A nanobody against p-cresol methylhydroxylase, substitution by substitution

A tyrosine stood on a helix of bacterial p-cresol methylhydroxylase, in a site otherwise rich in charged side chains, and a nanobody was modelled against it. All the structures and binding effects here came from computation, not measurement, and may be mistaken.

The target sequence was: MKSAIRTTIAMAALLGAALPAAGAEPEGKEVFDRYCIHCHGPGNETPGTLQLARTRGKELALLTERTDLAPEYIRHVVRHGLRSMPAFVPSELTDAHLEALVRYLTAGR

The starting nanobody was: QVQLQESGGGLVQAGGSLRLSCAASGSTSKIISMGWYRQAPGKQREFVAISEEDDDDEAGSVKGRFTISRDNAKNTVYLQMNSLEPEDTAVYYCNVTVKGRSYWGQGTQVTVSA

Backbone model:
Amino acid sequence: MKSAIRTTIAMAALLGAALPAAGAEPEGKEVFDRYCIHCHGPGNETPGTLQLARTRGKELALLTERTDLAPEYIRHVVRHGLRSMPAFVPSELTDAHLEALVRYLTAGR
Amino acid sequence: QVQLQESGGGLVQAGGSLRLSCAASGSTSKIISMGWYRQAPGKQREFVAISEEDDDDEAGSVKGRFTISRDNAKNTVYLQMNSLEPEDTAVYYCNVTVKGRSYWGQGTQVTVSA
């Protein structure tokens, strides 16, 4: 009987895992730039940033620099609006886009 | 630093009322907003109501039943909860925003029995 040569190859299983690209969901910055930046962009020319500067103070005016926004509140305001800010329905801004936006606006925390 | 103390939770029968309070103490000179959030068993925390300097707002599911109010002299926010339903059962959390910072209470349990 021939002895079989056993090659114990410790295969790095990490190369066998094809990580799916997360390519179905947009980046939160892309969502912000598409839907929000025209009112909430930097500078004193965008009406959302100006309104927040007047009502909350300059330090809280730029949404992308806020560290105090609750994720649940962002979802509420985007879906229902607030004063002159319009609501965004899911057919305009999907739930997946909303979650990406929430992650983007809260990531600096 | 800001410390938050929620109170007013408890057990109530459907159709009943409760009033939640949240008192802020410590460095409270620049409170921007005070609000309520809730988390039911097995669910994500959700927005309930907020009082900001110029605006109050409530979630659609509680609008007309819950009313937020605020006593700035006491740095205290209230949530008047009327016509309570079993679906309102949750831990209710107070959130207070000062300039650049957000603080959360430890939560108060509200249980609505059928």

Numbering ran sequentially along each chain, with no antibody scheme. That tyrosine, the target's Tyr73, lay against binder Tyr37, Phe47 and Ile50, while binder Arg45 formed a salt bridge with target Glu72. CDR2 faced the target's Arg56, His76 and Arg83, and CDR3 its Thr67 and Asp68. A script chose the substitutions, all in the binder, and each mutant was compared with the baseline, the best design up to that point.

We began with p.Ile50Val+p.Asp55Leu+p.Ser102Glu. Ile50 had rested on target Tyr73, Asp55 had paired with target Arg83, and Ser102 had leaned on target Asp68. The result was a large predicted loss. No reliable pose emerged, perhaps because a salt bridge was removed while an acid was placed beside another acid.

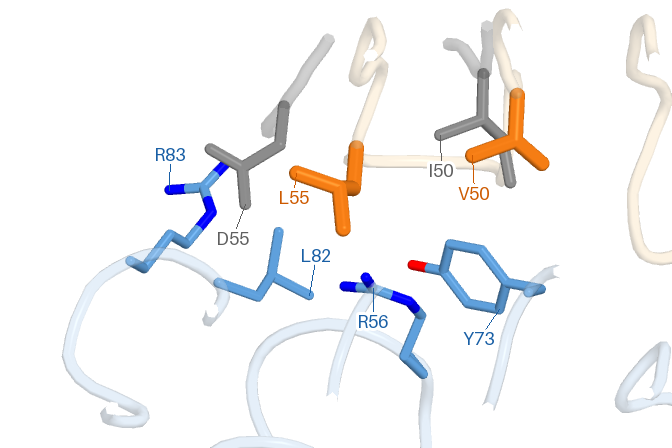
Binder p.Asp55Leu and p.Ile50Val are shown near target Arg56, Tyr73 and Arg83, with old side chains gray, new ones orange and target residues blue. Throughout, dashed lines are the polar contacts of just the one model drawn; the description keeps to bonds found in a majority of the models.

In p.Asp54Leu+p.Thr97Lys+p.Lys99Arg, Asp54 of CDR2 had grazed target Thr55 and Arg83. In CDR3, Thr97 had sat against target Asp68, and Lys99 had no lasting partner. This too brought a large predicted loss. The binder could not be placed with confidence, so a lysine offered to target Asp68 was no guarantee of a fit.

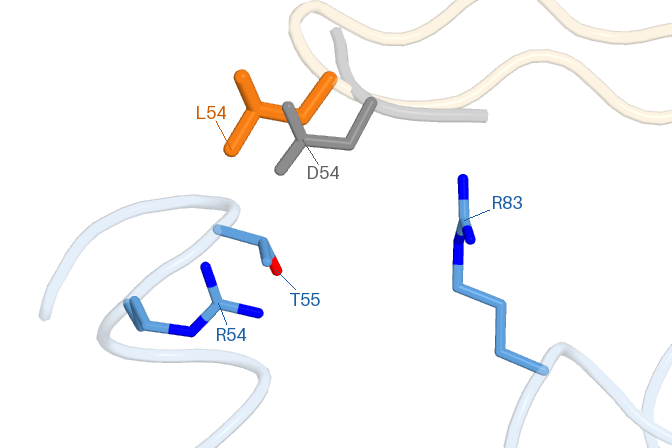
Binder p.Asp54Leu is shown with target Arg54, Thr55 and Arg83.

Next came p.Gly100Leu, at a CDR3 glycine whose backbone hydrogen-bonded to target Thr67. It gave a predicted gain and became the baseline. Leucine kept the bond and added contact with target Glu59, Leu60 and Arg66, probably covering surface that glycine, with no side chain, had left bare.

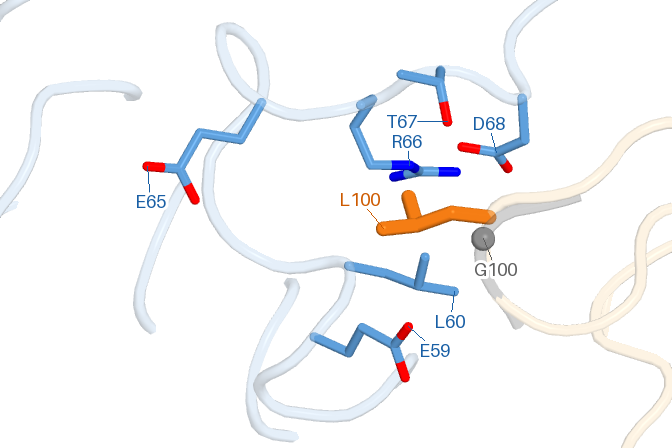
Binder p.Gly100Leu is shown with target Glu59, Leu60, Arg66 and Thr67.

For p.Asp55Tyr+p.Asp57Asn+p.Thr97His, the old partners were all on charged or polar target side chains: Arg56 and Arg83 for Asp55, His76 for Asp57, and Asp68 for Thr97. The predicted loss was large. No dependable complex was found; stripping acids from a loop facing arginines may have contributed, as may the ring at 97.

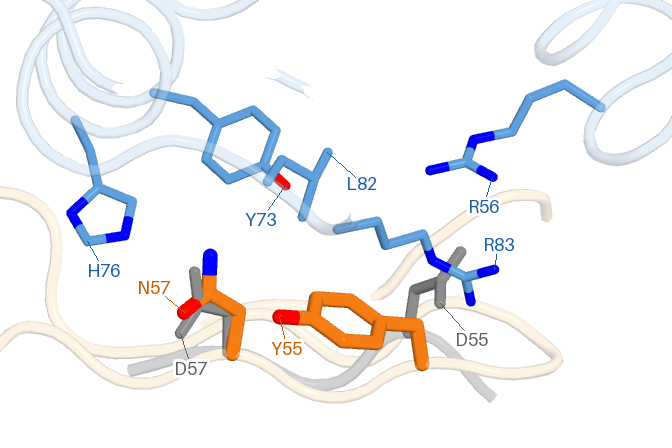
Binder p.Asp55Tyr and p.Asp57Asn are shown near target Arg56, His76 and Arg83.

The mutant p.Ile32Thr+p.Thr97Ser+p.Leu100Gly changed a CDR1 contact with target Leu60, the threonine beside target Asp68, and the recently added leucine. Predicted binding was essentially unchanged, and the baseline stayed. Thr32 still reached target Leu60, Gly100 kept only its backbone bond, and Ser97 hydrogen-bonded to target Asp68. That new bond may have offset the missing leucine.

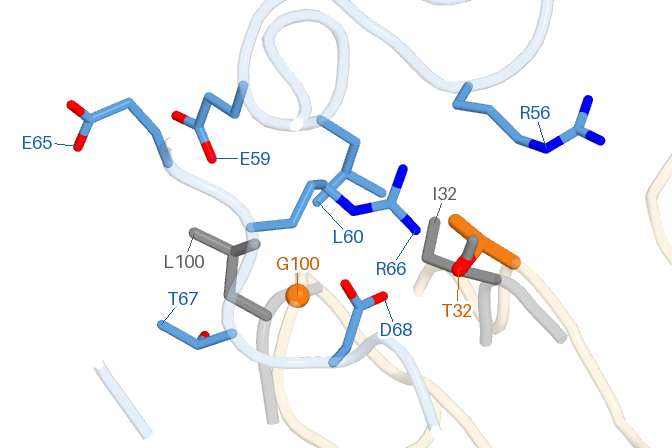
Binder p.Leu100Gly and p.Ile32Thr are shown near target Leu60, Arg66 and Thr67.

With p.Asp55Glu+p.Glu58Tyr+p.Thr97Ser, Asp55 had bridged target Arg56 and Arg83, Glu58 had brushed target His76, and Thr97 had lain on target Asp68. A predicted gain followed, and all three were carried forward. Glu55 kept only the bridge to target Arg83, Tyr58 remained peripheral, and binder Glu52 lost a hydrogen bond to target Tyr73. Ser97 again bonded to target Asp68, a plausible but unisolated source of the gain.

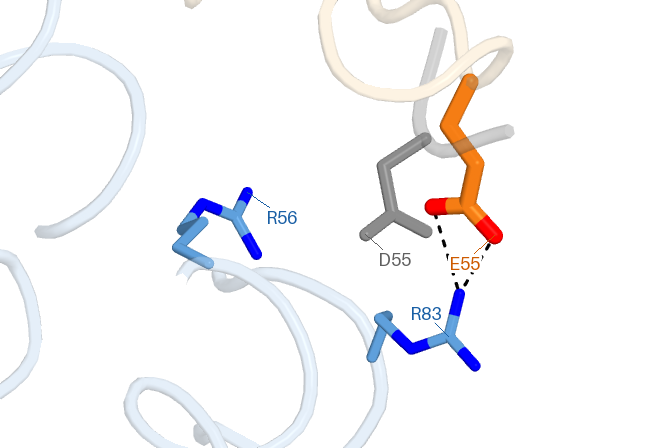
Binder p.Asp55Glu is shown with target Arg56 and Arg83.

Then came p.Ile32Pro+p.Glu53Gly+p.Lys99Arg. Ile32 had touched target Leu60, Glu53 had skimmed target Thr55 and Arg56, and Lys99 now lay against target Glu59. The trio produced a predicted gain and formed the new baseline. The new residues themselves made little contact, and binder Leu100 left target Leu60 and Arg66. However, binder Glu52 gained target Leu60 and a salt bridge to target Arg66, while binder Asp54 bonded backbone to backbone with target Thr55. Glycine may have let CDR2 settle differently.

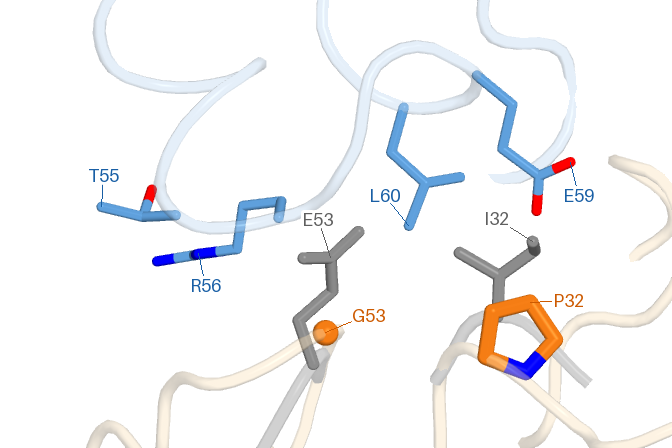
Binder p.Glu53Gly and p.Ile32Pro are shown near target Thr55, Arg56 and Leu60, with the old binder laid onto the new pose.

The mutant p.Glu52Asp+p.Asp54Ser+p.Tyr58His stayed within CDR2. Glu52 had bridged target Arg56 and Arg66, Asp54 had made that backbone bond, and Tyr58 had just reached target His76. Together they caused a large predicted loss. Asp52 held target Arg56 but missed Arg66 and Leu60, Ser54 lacked the backbone bond, and His58 stayed marginal. Aspartate, one carbon shorter, probably could not span the same arginines.

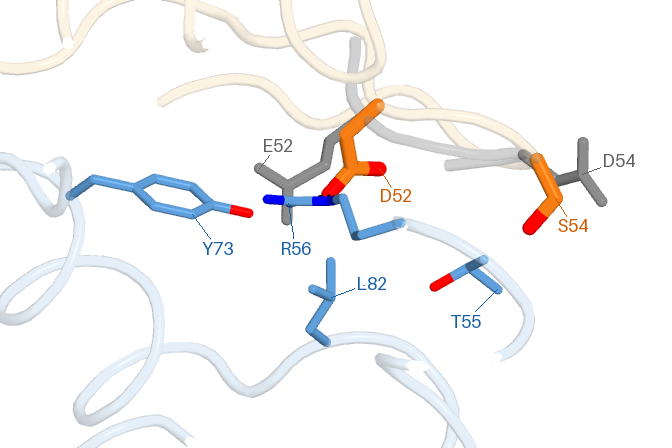
Binder p.Glu52Asp and p.Asp54Ser are shown near target Thr55 and Arg56, with the old binder laid onto the new pose.

In p.Asp54Glu+p.Tyr58Gly+p.Leu100Gln, Asp54 and Tyr58 started from those same contacts, while Leu100 had bonded to target Thr67 and touched target Asp68. Here the outcome was a predicted loss. Glu54 kept its backbone bond, Gly58 stayed peripheral, and Gln100 added hydrogen bonds to the backbone of target Glu59 and Thr67. The contacts did not explain the loss.

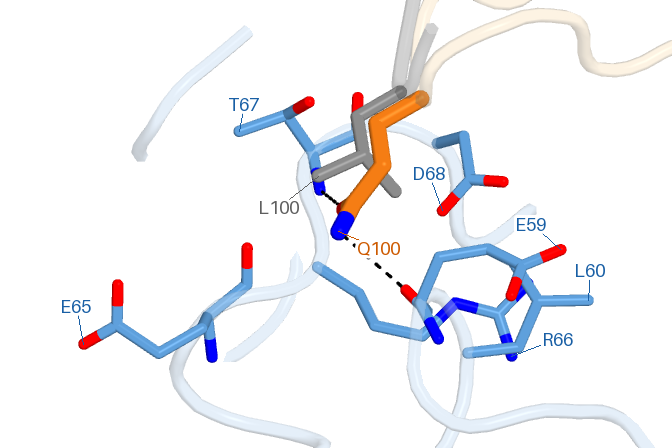
Binder p.Leu100Gln is shown with target Glu59, Arg66 and Thr67.

The set p.Asp54Thr+p.Glu55Val+p.Ser97Asp replaced residues bonded to target Thr55, Arg83 and Asp68, respectively. It led to a large predicted loss. No credible pose remained. Valine could not form a salt bridge, and Asp97 would likely have repelled target Asp68.

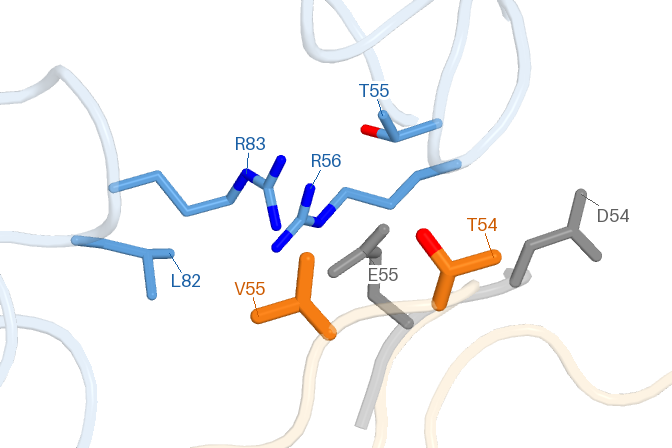
Binder p.Glu55Val and p.Asp54Thr are shown near target Thr55, Arg56 and Arg83.

We moved to p.Lys30Arg+p.Asp54Glu+p.Asp56Thr. Neither Lys30 in CDR1 nor Asp56 in CDR2 had a steady partner, and Asp54 held the backbone of target Thr55. This was a predicted gain, and the baseline took all three. Glu54 preserved the bond, Arg30 and Thr56 stayed free, and binder Glu55 lost touch with target Thr55. The contacts offered no explanation, though less crowding of negative charge within CDR2 was one possibility.

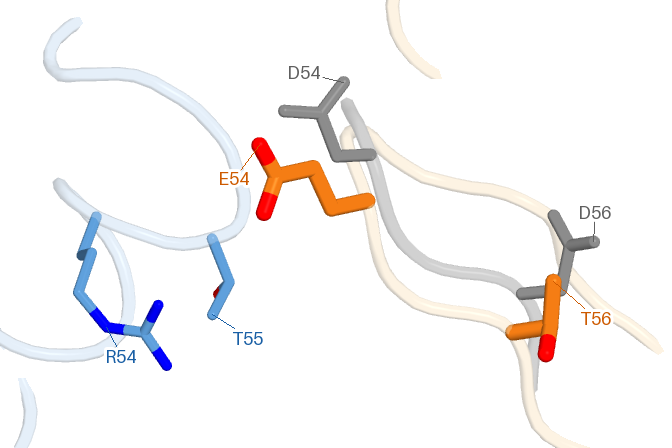
Binder p.Asp54Glu and p.Asp56Thr are shown with target Arg54 and Thr55.

In p.Arg30Asn+p.Ala59Leu+p.Arg101Lys, Arg30 had been free, Ala59 had grazed target His76, and Arg101 had grazed target Asp68. The prediction hardly moved, so the baseline stood. The replacements were equally detached, suggesting that these positions lay at the margin of the interface.

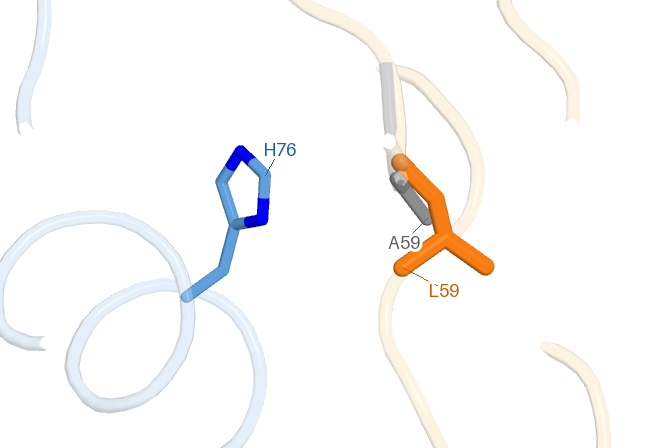
Binder p.Ala59Leu is shown with target His76.

The mutant p.Pro32Asn+p.Glu54Gly+p.Ser102Ala altered contacts with target Leu60, Thr55 and Asp68, respectively. There was neither a clear predicted gain nor a loss, and it was not adopted. Asn32 and Ala102 kept their partners. Gly54 lost its backbone bond, as did binder Tyr58 with target His76, but new contacts, including binder Asp57 on target Tyr73, may have compensated.

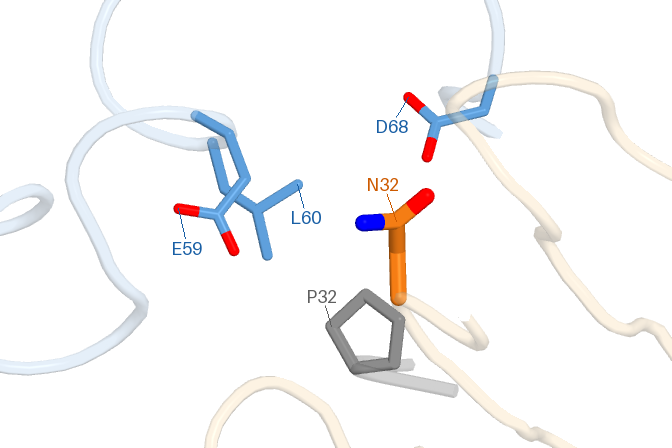
Binder p.Pro32Asn is shown with target Glu59, Leu60 and Asp68.

Next was p.Ala59Arg+p.Ser97His+p.Ser102Arg, where Ala59 had skimmed target His76 and both serines had met target Asp68. A large predicted loss resulted. Arg59 stayed marginal, His97 bonded to the backbone of target Thr67 and Asp68, and Arg102 reached target Leu69, Ala70 and Pro71. Meanwhile binder Tyr37 left target Tyr73 and binder Trp104 left target Ala70, as though the longer side chains had propped the framework away.

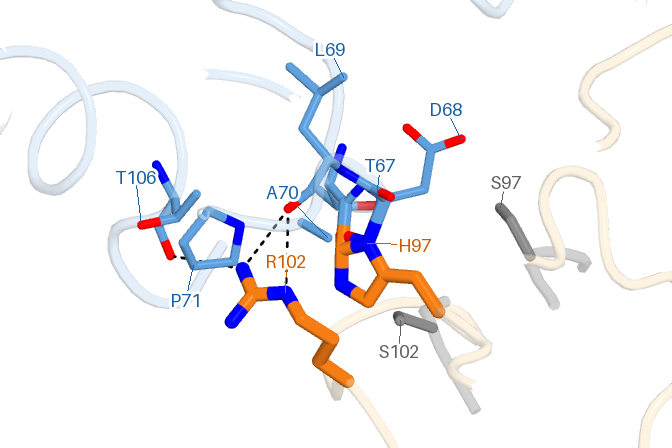
Binder p.Ser102Arg and p.Ser97His are shown near target Thr67, Asp68, Leu69 and Ala70.

The set p.Arg30Lys+p.Gly53Glu+p.Glu55Asp restored starting residues. Arg30 had no partner, Gly53 had brushed target Thr55 and Arg56, and Glu55 had lain along target Arg56 and Leu82 while bridging Arg83. The predicted loss was large. Asp55 kept the bridge but lost the other contacts, Glu53 added none, and binder Glu54 lost its backbone bond. This version of CDR2 seemingly depended on glycine at 53, the longer acid at 55, or both.

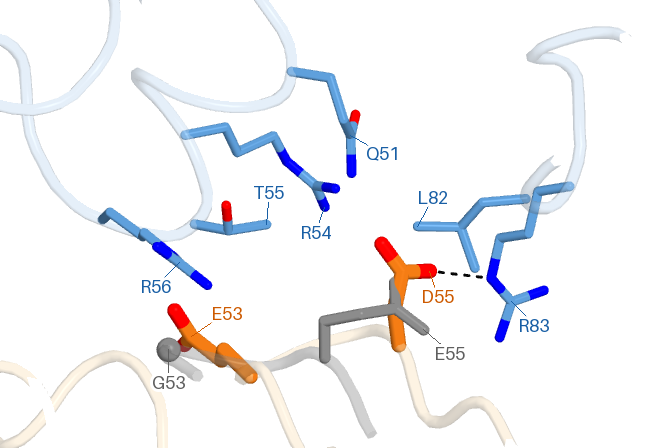
Binder p.Glu55Asp and p.Gly53Glu are shown near target Thr55, Arg56, Leu82 and Arg83.

With p.Ile50Trp+p.Gly53Phe+p.Leu100Trp, aromatic rings replaced the isoleucine on target Tyr73, the glycine near target Arg56, and the leucine on target Arg66. The mutant showed a large predicted loss. Trp50 added target Ala70, Phe53 met target Leu60, and Trp100 extended to target Thr106, Ala107 and Gly108. But the pose shifted, parting binder Tyr37 from target Ala70 and loosening binder Arg45 from target Glu72. The added bulk probably did not fit the original arrangement.

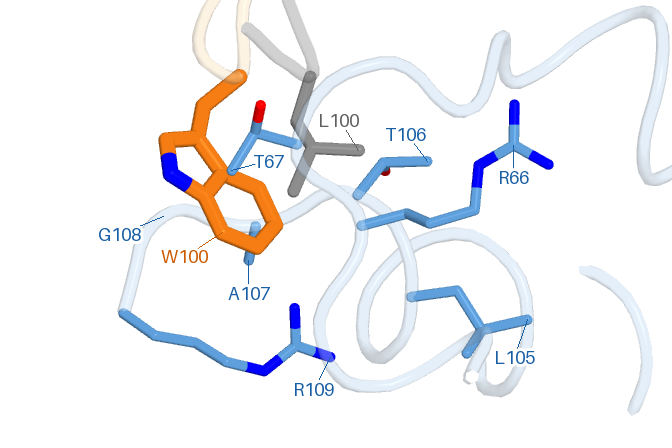
Binder p.Leu100Trp is shown near target Arg66, Thr67 and Thr106, with the old binder laid onto the new pose.

In p.Gly53Ser+p.Asp57Gly+p.Ser97Val, Gly53 had been a glancing contact, Asp57 had hydrogen-bonded to target His76 and touched Leu82, and Ser97 had bonded to target Asp68. Again the predicted loss was large. Ser53 added nothing, Gly57 lost its partners, and Val97 touched target Asp68 without a hydroxyl to offer. The missing hydrogen bonds were a likely cause, and binder Tyr37 also slipped off target Tyr73.

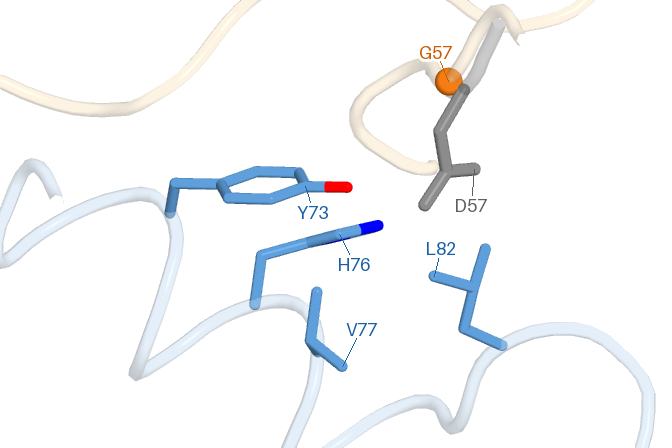
Binder p.Asp57Gly is shown with target Tyr73, His76 and Leu82.

The mutant p.Tyr58Trp+p.Ser97Phe+p.Arg101Phe replaced a tyrosine whose backbone bonded to target His76, the serine bonded to target Asp68, and an arginine at that aspartate's edge. It came out as a large predicted loss. Trp58 and Phe101 found no stable partner, and Phe97 merely touched target Asp68. The pose moved, breaking the backbone bonds of binder Glu54 and Leu100, perhaps because position 97 had no room for a ring.

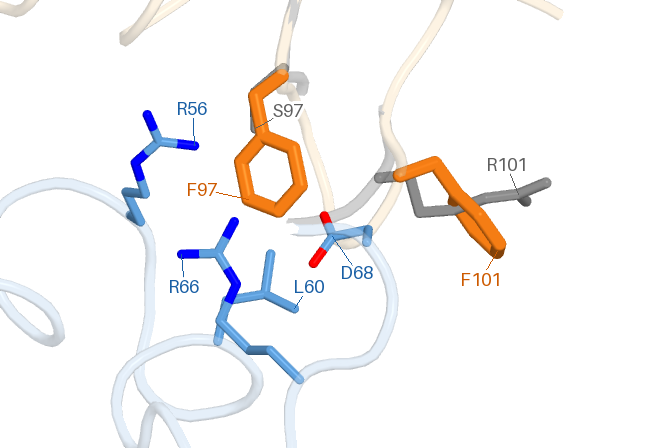
Binder p.Ser97Phe and p.Arg101Phe are shown near target Arg66 and Asp68, with the old binder laid onto the new pose.

In p.Gly53Trp+p.Leu100His+p.Ser102Arg, Gly53 had lain near target Thr55 and Arg56, Leu100 on target Arg66, and Ser102 on target Asp68. The outcome was a large predicted loss. Trp53 met target Arg56, His100 kept only its backbone bond, and Arg102 came close to the like-charged target Arg66. Binder Tyr37 and Trp104 again left target Tyr73 and Ala70, so repulsion and crowding may both have mattered.

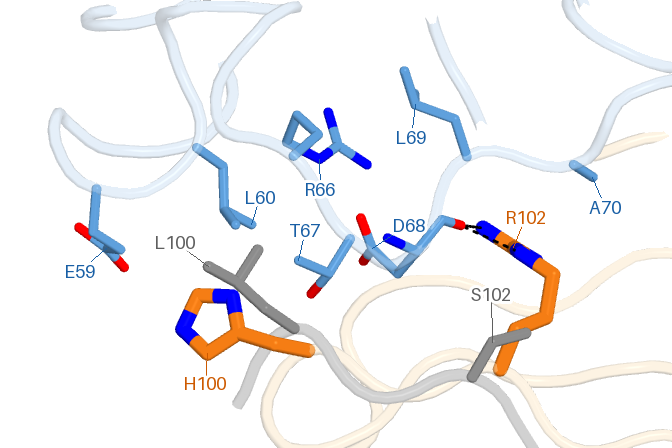
Binder p.Leu100His and p.Ser102Arg are shown near target Arg66, Asp68 and Ala70.

The best design overall was therefore the baseline completed by p.Lys30Arg+p.Asp54Glu+p.Asp56Thr. It also carried p.Ile32Pro+p.Glu53Gly+p.Asp55Glu+p.Glu58Tyr+p.Thr97Ser+p.Lys99Arg+p.Gly100Leu, and showed a large predicted gain over the start, with a confidently modelled interface.

Its sequence was: QVQLQESGGGLVQAGGSLRLSCAASGSTSRIPSMGWYRQAPGKQREFVAISEGEETDYAGSVKGRFTISRDNAKNTVYLQMNSLEPEDTAVYYCNVSVRLRSYWGQGTQVTVSA

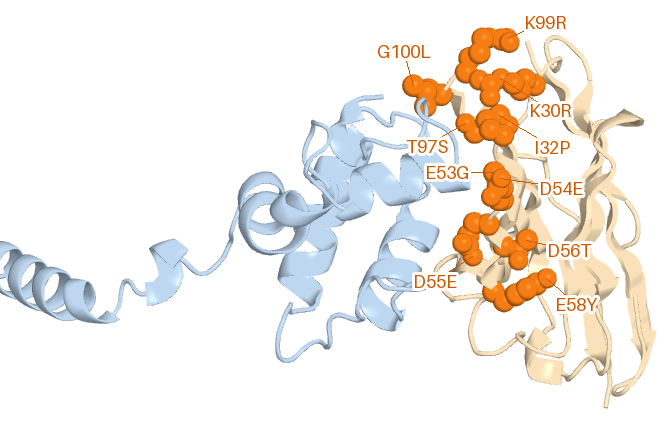
The whole final complex is shown with the target pale blue, the binder pale orange, and side chains that differ from the start as orange spheres.

So what did this target want? The predictions favored keeping binder Tyr37, Phe47, Ile50 and Trp104 against the helix around target Ala70 and Tyr73, with binder Arg45 paired to target Glu72. Of these, only Ile50 was ever varied. In CDR2 they favored well-placed acids: Glu52 between target Arg56 and Arg66, Glu55 at target Arg83, and Asp57 at target His76, with glycine at 53. In CDR3 they favored serine at 97 to hydrogen-bond with target Asp68, a small residue at 102, and leucine at 100, resting on target Arg66 with its backbone bonded to target Thr67. Binder positions 30, 32 and 54 appeared more forgiving.

Only the leucine was tested alone, so the other preferences remained inferences from combined substitutions. With that caution, the predictions argued against removing the acids at 55 and 57, shortening those at 52 and 55, or placing bulky or charged side chains at 53, 97 and 102, especially where new contacts came at the cost of the framework's seat on target Tyr73.